The target is a SAM domain-containing protein from Reticulomyxa filosa, possibly a single domain of it: MAEDPGKQEIRSFLKILRPMYVGRILDWLYDYYECDDMESVVVISREQWSRIFKEVGLLEGQQVKLLNALNELRIKKDLKPLNIGDFREEGAEKPELNDTNKIK

The starting binder was a nanobody of 113 residues: QVQLQESGGGLVQPGGSLRLSCAASGTIISRNFMGWYRQAPGKERELVASITSKGSIRYAESVEGRFTISRDNVKNTLYLQMNSLKPEDTAMYYCRDLQHDSWGQGTQVTVSS

Here is the predicted structure of the unmutated complex.
């Protein structure tokens, strides 16, 4: 079956990340949070991104890469960039559950 | 209140197969982001397989091609078919409802030569 164009748009954006993360983040964005295009992805909350990063186990360098790319899009739409530092305060510490072959 | 009950674990020789079941109550699992996790002694709990409400399925690299997640919407039950089992698959296996952040109690899988 042909993939929904909005889903393909989101997948293409996520390809800046290591391949092991792309599908997992897409599952959260498209299936769980019901983002059906990049316009909806650009506006999800910091709290929603924090949940995704925790559950997927996205490594800190990959988080920064994603947030920088996302902020480029947010600035083009006159939105305030997300503060990357806010994601380092999630819980007490970054859990060991971030490994893609372990609990994310 | 969501309740998840795993079953189907046991002792099996390398190369063998097991089918884990997770019977759910208090939720309709076909509408939920569901997953199987495992924790080996001395290791962190890890995601093994997941299935979203829309049917998207992901596997940990270490089990891809050997494990299959599925669900039976009539029985409201999540399954993990585990084939070609290896000693490295030895762990406590947990069913999780990510929609409600609910965990089962776990079922032990031991793969021993």
């Amino acid at each position: 079956m042909a993939e929904d164009p909005g889903k393909q748009e989101i997948r293409s954006f996520l390809k800046i990340l290591r391949p092991m993360y792309v599908g997992r983040i897409l599952d959260w964005l498209y299936d769980y949070y019901e983002c059906d295009d990049m316009e909806s992805v650009v506006v999800i909350s910091r709290e929603q991104w924090s949940r995704i990063f925790k559950e997927v186990g996205l490594l800190e360098g990959q988080q920064v890469k994603l947030l920088n790319a996302l902020n480029e899009l947010r600035i083009k739409k006159d939105l305030k960039p997300l503060n990357i530092g806010d994601f380092r305060e999630e819980g007490a510490e970054k859990p060991e559950l971030n490994d893609t072959n372990k609990i994310k | 209140q969501v309740q998840l009950q795993e079953s189907g674990g046991g002792l099996v020789q390398p190369g063998g197969s097991l089918r884990l079941s997770c019977a759910a109550s208090g939720t309709i699992i076909s509408r939920n982001f569901m997953g199987w996790y495992r924790q080996a002694p001395g290791k962190e709990r890890e995601l093994v397989a997941s299935i979203t409400s829309k049917g998207s399925i992901r596997y940990a690299e270490s089990v891809e091609g050997r494990f299959t997640i599925s669900r039976d919407n009539v029985k409201n039950t999540l399954y993990l078919q585990m084939n070609s089992l290896k000693p490295e698959d030895t762990a406590m296996y947990y069913c999780r409802d990510l929609q409600h952040d609910s965990w089962g109690q776990g079922t032990q899988v031991t793969v021993s030569s």

The site lay on the target's helices, where aromatic Trp28 and Tyr32 sit among acidic Asp27, Asp31 and Glu55 and basic Arg51. The nanobody met it with all three binding loops: Phe33 in CDR1; Thr52, Lys54, Ser56 and Arg58 in CDR2; and Arg96, Leu98 and Gln99 in CDR3. Numbering is sequential along each chain and follows no antibody scheme.

All structures and effects described here came from computation, not from experiment. Each step edited the baseline, the best design so far, and was compared with it.

## Step 1: Phe33→Glu

With Phe33→Glu in CDR1, predicted affinity fell sharply. The phenylalanine had rested against the target's Trp28 and Tyr32, whereas the variant could not be placed reliably. Glutamate probably failed by replacing a nonpolar surface with negative charge near the target's Asp27. The baseline stayed.

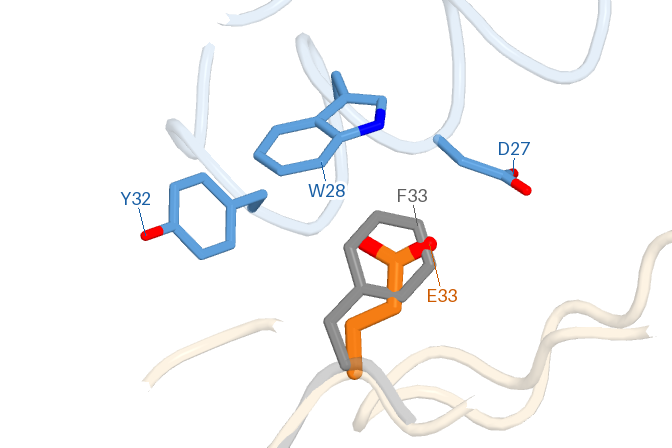
Phe33→Glu laid onto the baseline pose near Asp27, Trp28 and Tyr32, with the old side chain gray, the new one orange and target residues blue. Dashes in these pictures mark polar contacts in a single prediction; the text counts only contacts that most of the models share.

## Step 2: Thr52→His and Gln99→Ile

Together, Thr52→His and Gln99→Ile caused a large fall in predicted affinity and were discarded. Thr52 had touched the target's Asp27 and hydrogen-bonded to Asp31, while Gln99 had leaned on Tyr32. No dependable pose remained. Histidine may have been too bulky for the threonine's place, but either edit could have been responsible.

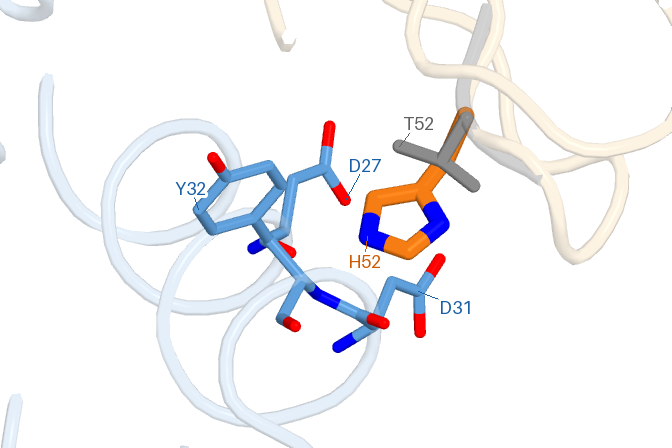
Thr52→His overlaid on the baseline pose, with the target's Asp27, Asp31 and Tyr32.

## Step 3: Ser56→Gly and Leu98→Pro

Predicted affinity fell steeply after Ser56→Gly and Leu98→Pro, and neither was kept. Ser56 had hydrogen-bonded to the target's Asp27. Leu98 had contacted Trp28 and formed a backbone hydrogen bond with Arg51. The new pose was uncertain, perhaps because glycine lacks the hydroxyl or because proline constrained the CDR3 backbone.

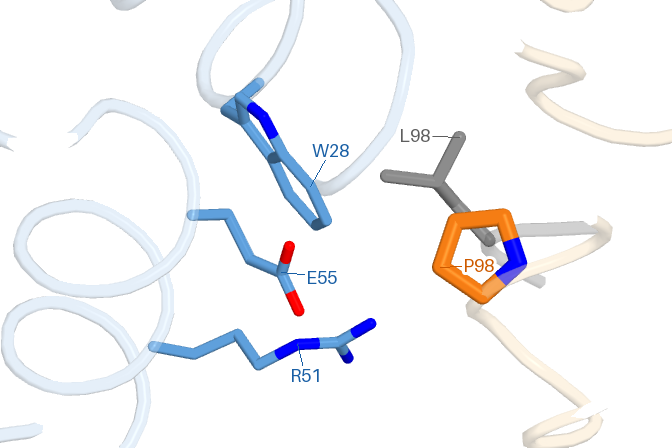
Leu98→Pro set on the baseline pose beside the target's Trp28, Arg51 and Glu55.

## Step 4: Lys54→Gln and Leu98→Gly

The pair Lys54→Gln and Leu98→Gly sent predicted affinity far below the baseline, which stood. The binding geometry became unclear. Glutamine removed a positive charge that had lain against the target's Asp31, and glycine left no side chain to cover Trp28. Either loss could have mattered.

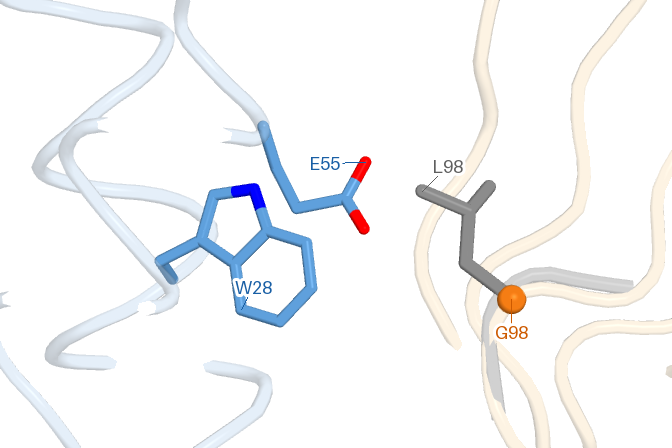
Leu98→Gly superimposed on the baseline pose near the target's Trp28 and Glu55.

## Step 5: Leu98→Asp

On its own, Leu98→Asp produced a large fall in predicted affinity and was rejected. The model offered no trustworthy pose. Aspartate resembles leucine in shape but is costly to strip of water, so the result suggested that the target's Trp28 needed a nonpolar neighbor. Nearby Glu55 may also have repelled the new charge.

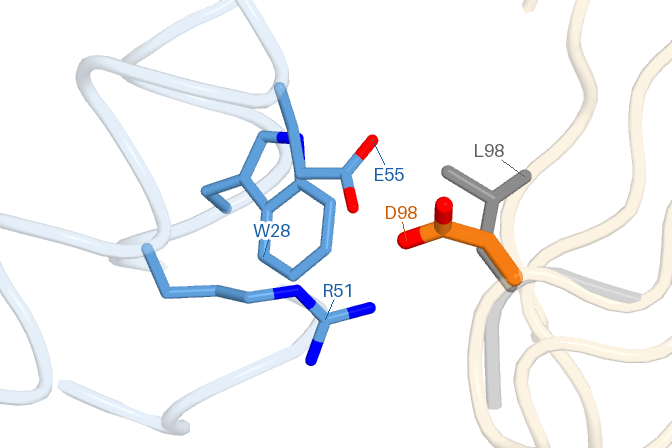
Leu98→Asp placed on the baseline pose, with the target's Trp28, Arg51 and Glu55.

## Step 6: Phe33→Val

When Phe33→Val was made, predicted affinity fell heavily, so phenylalanine stayed. The variant had no well-defined placement. Hydrophobicity alone was apparently insufficient here: valine is short and branches near the backbone, and it probably could not reach across the target's Trp28 and Tyr32.

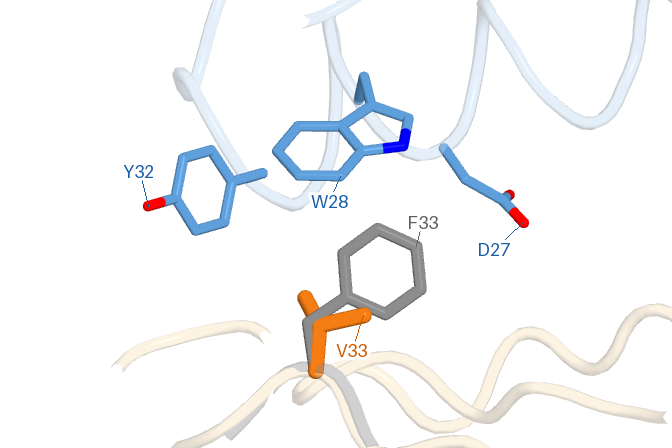
Phe33→Val laid onto the baseline pose among the target's Asp27, Trp28 and Tyr32.

## Step 7: Lys54→Ala and Arg96→Leu

Combining Lys54→Ala with Arg96→Leu brought a steep fall in predicted affinity, and both were dropped. Lys54 had adjoined the target's Asp31, and Arg96 had formed a salt bridge with Glu55, despite lying close to the like-charged Arg51. No reliable pose emerged, plausibly because the binder had lost charges that complemented those acids.

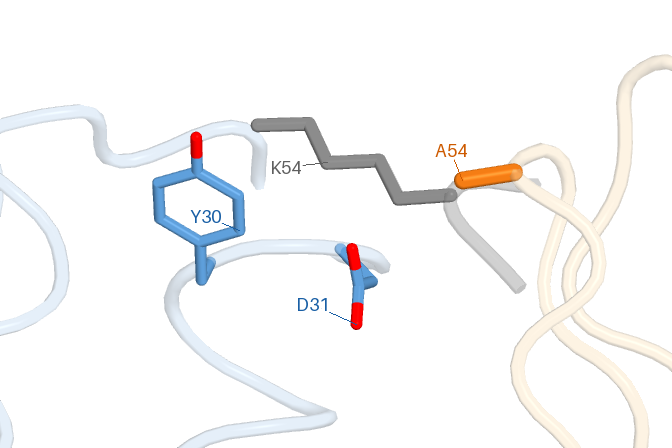
Lys54→Ala beside the target's Tyr30 and Asp31.

## Step 8: Ser50→Tyr

With Ser50→Tyr in CDR2, predicted affinity rose. Serine had made no consistent contact, whereas tyrosine lay against the target's Asp27 and hydrogen-bonded to it, presumably because the ring carried its hydroxyl far enough to reach. The pose also shifted: the binder's Phe33 gained contact with Asp27, and Ser56 switched its hydrogen bond from Asp27 to Asp31. This design became the baseline.

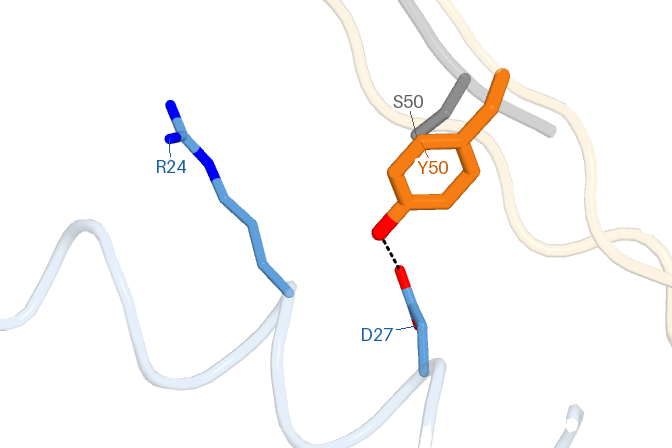
Ser50→Tyr next to the target's Arg24 and Asp27.

## Step 9: Tyr50→Gly and Ser53→Leu

After Tyr50→Gly and Ser53→Leu, predicted affinity fell a long way, and the baseline was retained. The pose could no longer be trusted. Glycine removed the tyrosine's grip on the target's Asp27, while leucine added bulk where Ser53 had only grazed Asp31. Since a small serine at position 50 had allowed a pose earlier, the leucine may have shared the blame.

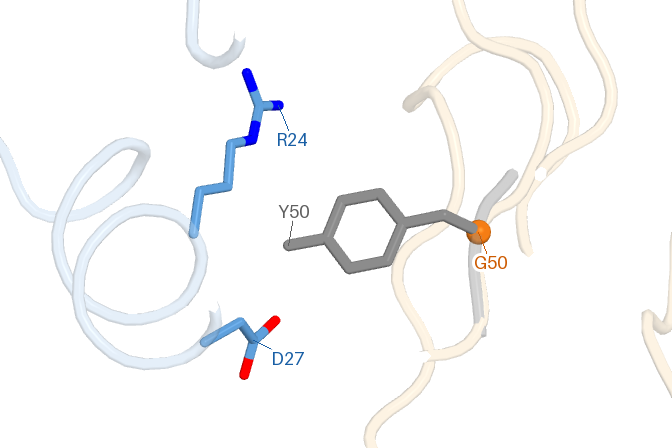
Tyr50→Gly overlaid on the baseline pose near the target's Arg24 and Asp27.

## Step 10: Tyr50→Val and Arg58→Thr

A large fall in predicted affinity followed Tyr50→Val and Arg58→Thr, so neither went forward. Both original residues had engaged the target's Asp27, Tyr50 through a hydrogen bond and Arg58 through a salt bridge. Arg58 had also bonded to the backbone of Gly23. The variant's placement was doubtful, probably because the shorter side chains could not supply these interactions.

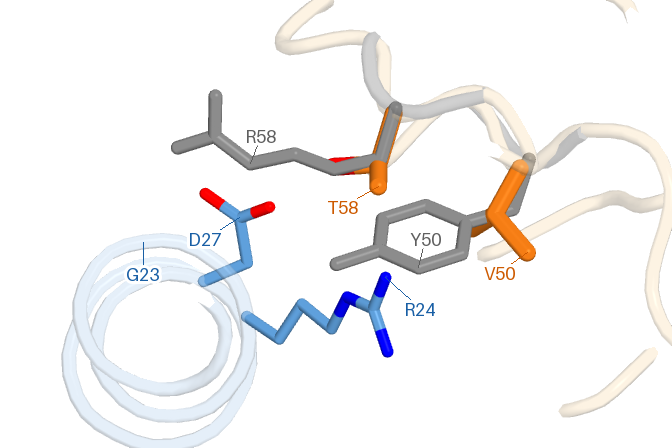
Arg58→Thr and Tyr50→Val set on the baseline pose, with the target's Gly23, Arg24 and Asp27.

## Step 11: Thr52→Tyr and Ser56→Thr

Thr52→Tyr with Ser56→Thr made predicted affinity fall sharply, leaving the baseline in place. Both original hydroxyls had hydrogen-bonded to the target's Asp31. The replacements also had hydroxyls, yet gave no convincing pose. As with histidine earlier, a ring at position 52 may have crowded the site, though neither was tested alone.

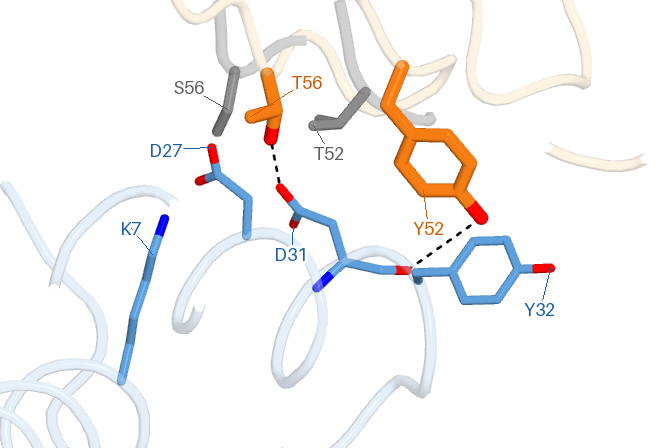
Thr52→Tyr and Ser56→Thr with the target's Lys7, Asp27, Asp31 and Tyr32.

## Step 12: Phe33→His and Leu98→Lys

Under Phe33→His and Leu98→Lys, predicted affinity fell greatly, and the pair was set aside. Phe33 had by then spanned the target's Asp27, Trp28, Asp31 and Tyr32, with Leu98 also against Trp28. The variant found no secure position. Both replacements were more polar, which likely suited the aromatic patch poorly, and lysine brought positive charge near the target's Arg51.

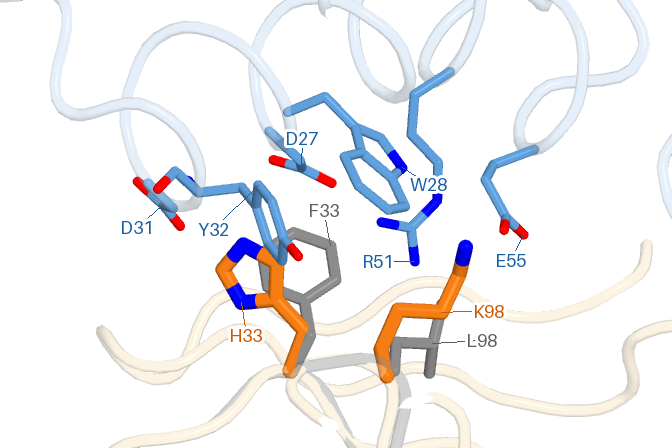
Leu98→Lys and Phe33→His laid onto the baseline pose among the target's Asp27, Trp28, Asp31, Tyr32, Arg51 and Glu55.

## Step 13: Phe33→Met and Leu98→Phe

Making Phe33→Met and Leu98→Phe together led to a rise in predicted affinity, and both entered the baseline. Met33 kept contact with the target's Trp28 and Tyr32 but not with the two aspartates. Phe98 preserved the Trp28 contact and the backbone hydrogen bond to Arg51. With no new partners, the contacts did not explain the gain. Flexible methionine and a broader ring at position 98 may simply have fitted better together.

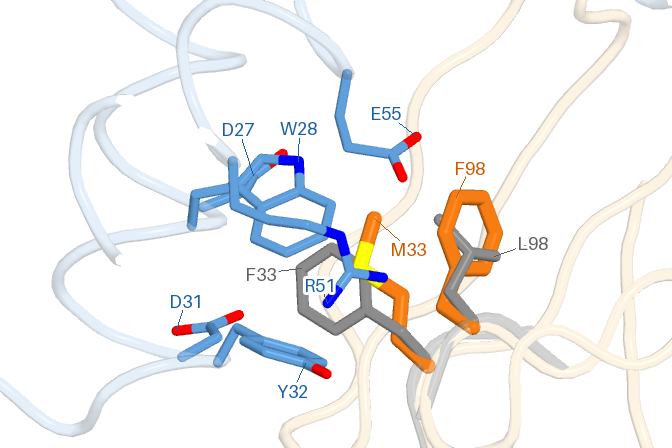
Leu98→Phe and Phe33→Met with the target's Asp27, Trp28, Asp31, Tyr32, Arg51 and Glu55.

## Step 14: Lys54→Tyr and Tyr59→Gln

Predicted affinity fell far with Lys54→Tyr and Tyr59→Gln, which were not retained. In the baseline, Lys54 had touched the target's Tyr30 and Asp31 and hydrogen-bonded to the Tyr30 backbone. The pose shifted, and Tyr54 kept only the Asp31 contact. Losing lysine's bond and charge was the likelier cause, since position 59 had no lasting target contact before or after, but an indirect effect remained possible.

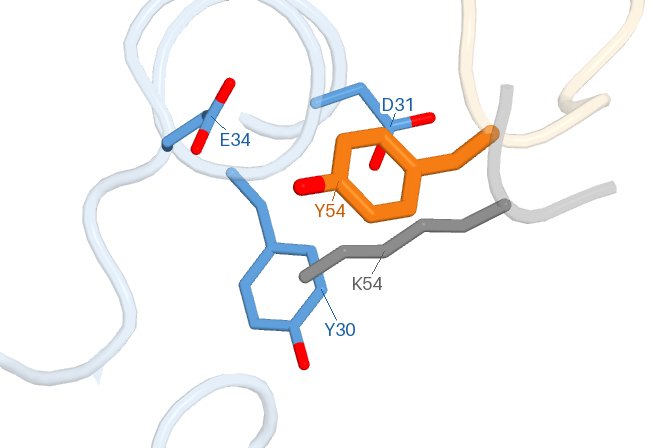
Lys54→Tyr near the target's Tyr30, Asp31 and Glu34.

## Step 15: Arg31→Ser and Asn32→Pro

Following Arg31→Ser and Asn32→Pro in CDR1, predicted affinity rose, and this design became the baseline. Neither original residue had made steady contact, nor did Ser31, but Pro32 settled against the target's Tyr32. Elsewhere, the binder's Arg58 gained contact with Arg24, and Gln99 left Tyr32. Proline rings often pack well against aromatic rings and can stiffen a loop, although the two edits were never separated.

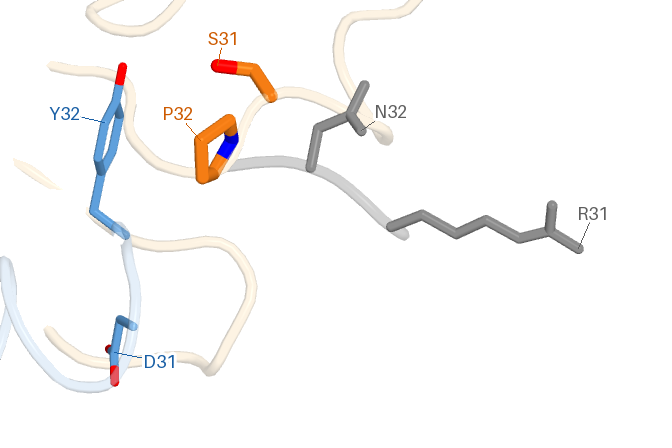
The binder's Asn32→Pro and Arg31→Ser beside the target's Asp31 and Tyr32.

## Step 16: Tyr50→Lys and Ser56→Leu

The edits Tyr50→Lys and Ser56→Leu gave a large fall in predicted affinity, so the baseline held. Tyr50 had hydrogen-bonded to the target's Asp27, and Ser56 by then to both Asp27 and Asp31. No credible pose survived. Leucine's side chain cannot form those bonds, and any attraction between lysine and Asp27 was apparently not enough to compensate.

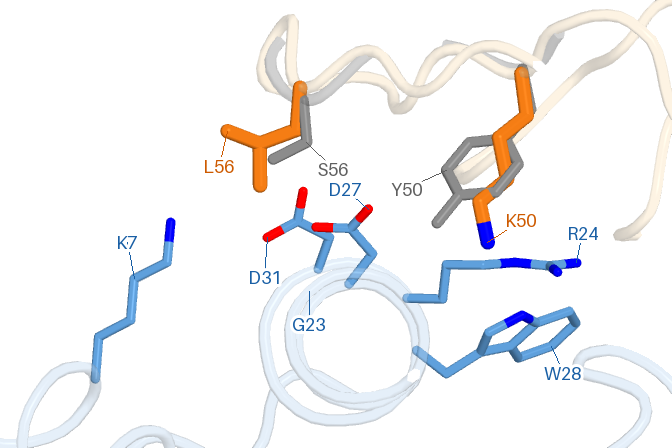
Tyr50→Lys and Ser56→Leu overlaid on the baseline pose, with the target's Lys7, Gly23, Arg24, Asp27, Trp28 and Asp31.

## The resulting design

The best design came from step 15 and carried Arg31→Ser, Asn32→Pro, Phe33→Met, Ser50→Tyr and Leu98→Phe. Its predicted affinity was far above that of the start, and its interface was modelled with confidence.

Its sequence was: QVQLQESGGGLVQPGGSLRLSCAASGTIISSPMMGWYRQAPGKERELVAYITSKGSIRYAESVEGRFTISRDNVKNTLYLQMNSLKPEDTAMYYCRDFQHDSWGQGTQVTVSS

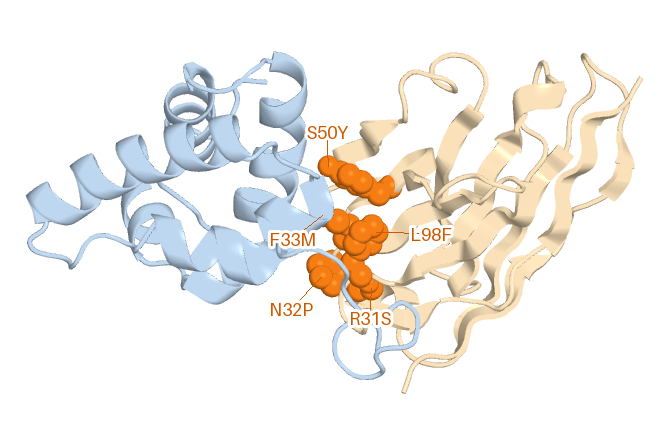
The whole final complex, with the target pale blue, the binder pale orange and side chains that differ from the start as orange spheres.

## What this target wants

The predictions favored nonpolar cover for the target's Trp28 and Tyr32, supplied by the binder's Pro32, Met33 and Phe98. Positions 33 and 98 did best with sizeable hydrophobic side chains, and the backbone at 98 ended up hydrogen-bonded to Tyr32 and Arg51.

Around the target's Asp27 and Asp31, they favored hydrogen-bond donors of suitable reach: a long tyrosine at 50, and compact threonine and serine at 52 and 56. Positive side chains completed the interface, with Lys54 at Asp31 and the Tyr30 backbone, Arg58 at Asp27 and the Gly23 backbone, and Arg96 at Glu55.

The clearest things to avoid were acidic residues at 33 or 98 and a short side chain at 33. Paired edits also argued, less firmly, against rings at 52, glycine, proline or lysine at 98, and removing the binder's hydroxyls or positive charges opposite the target's acids.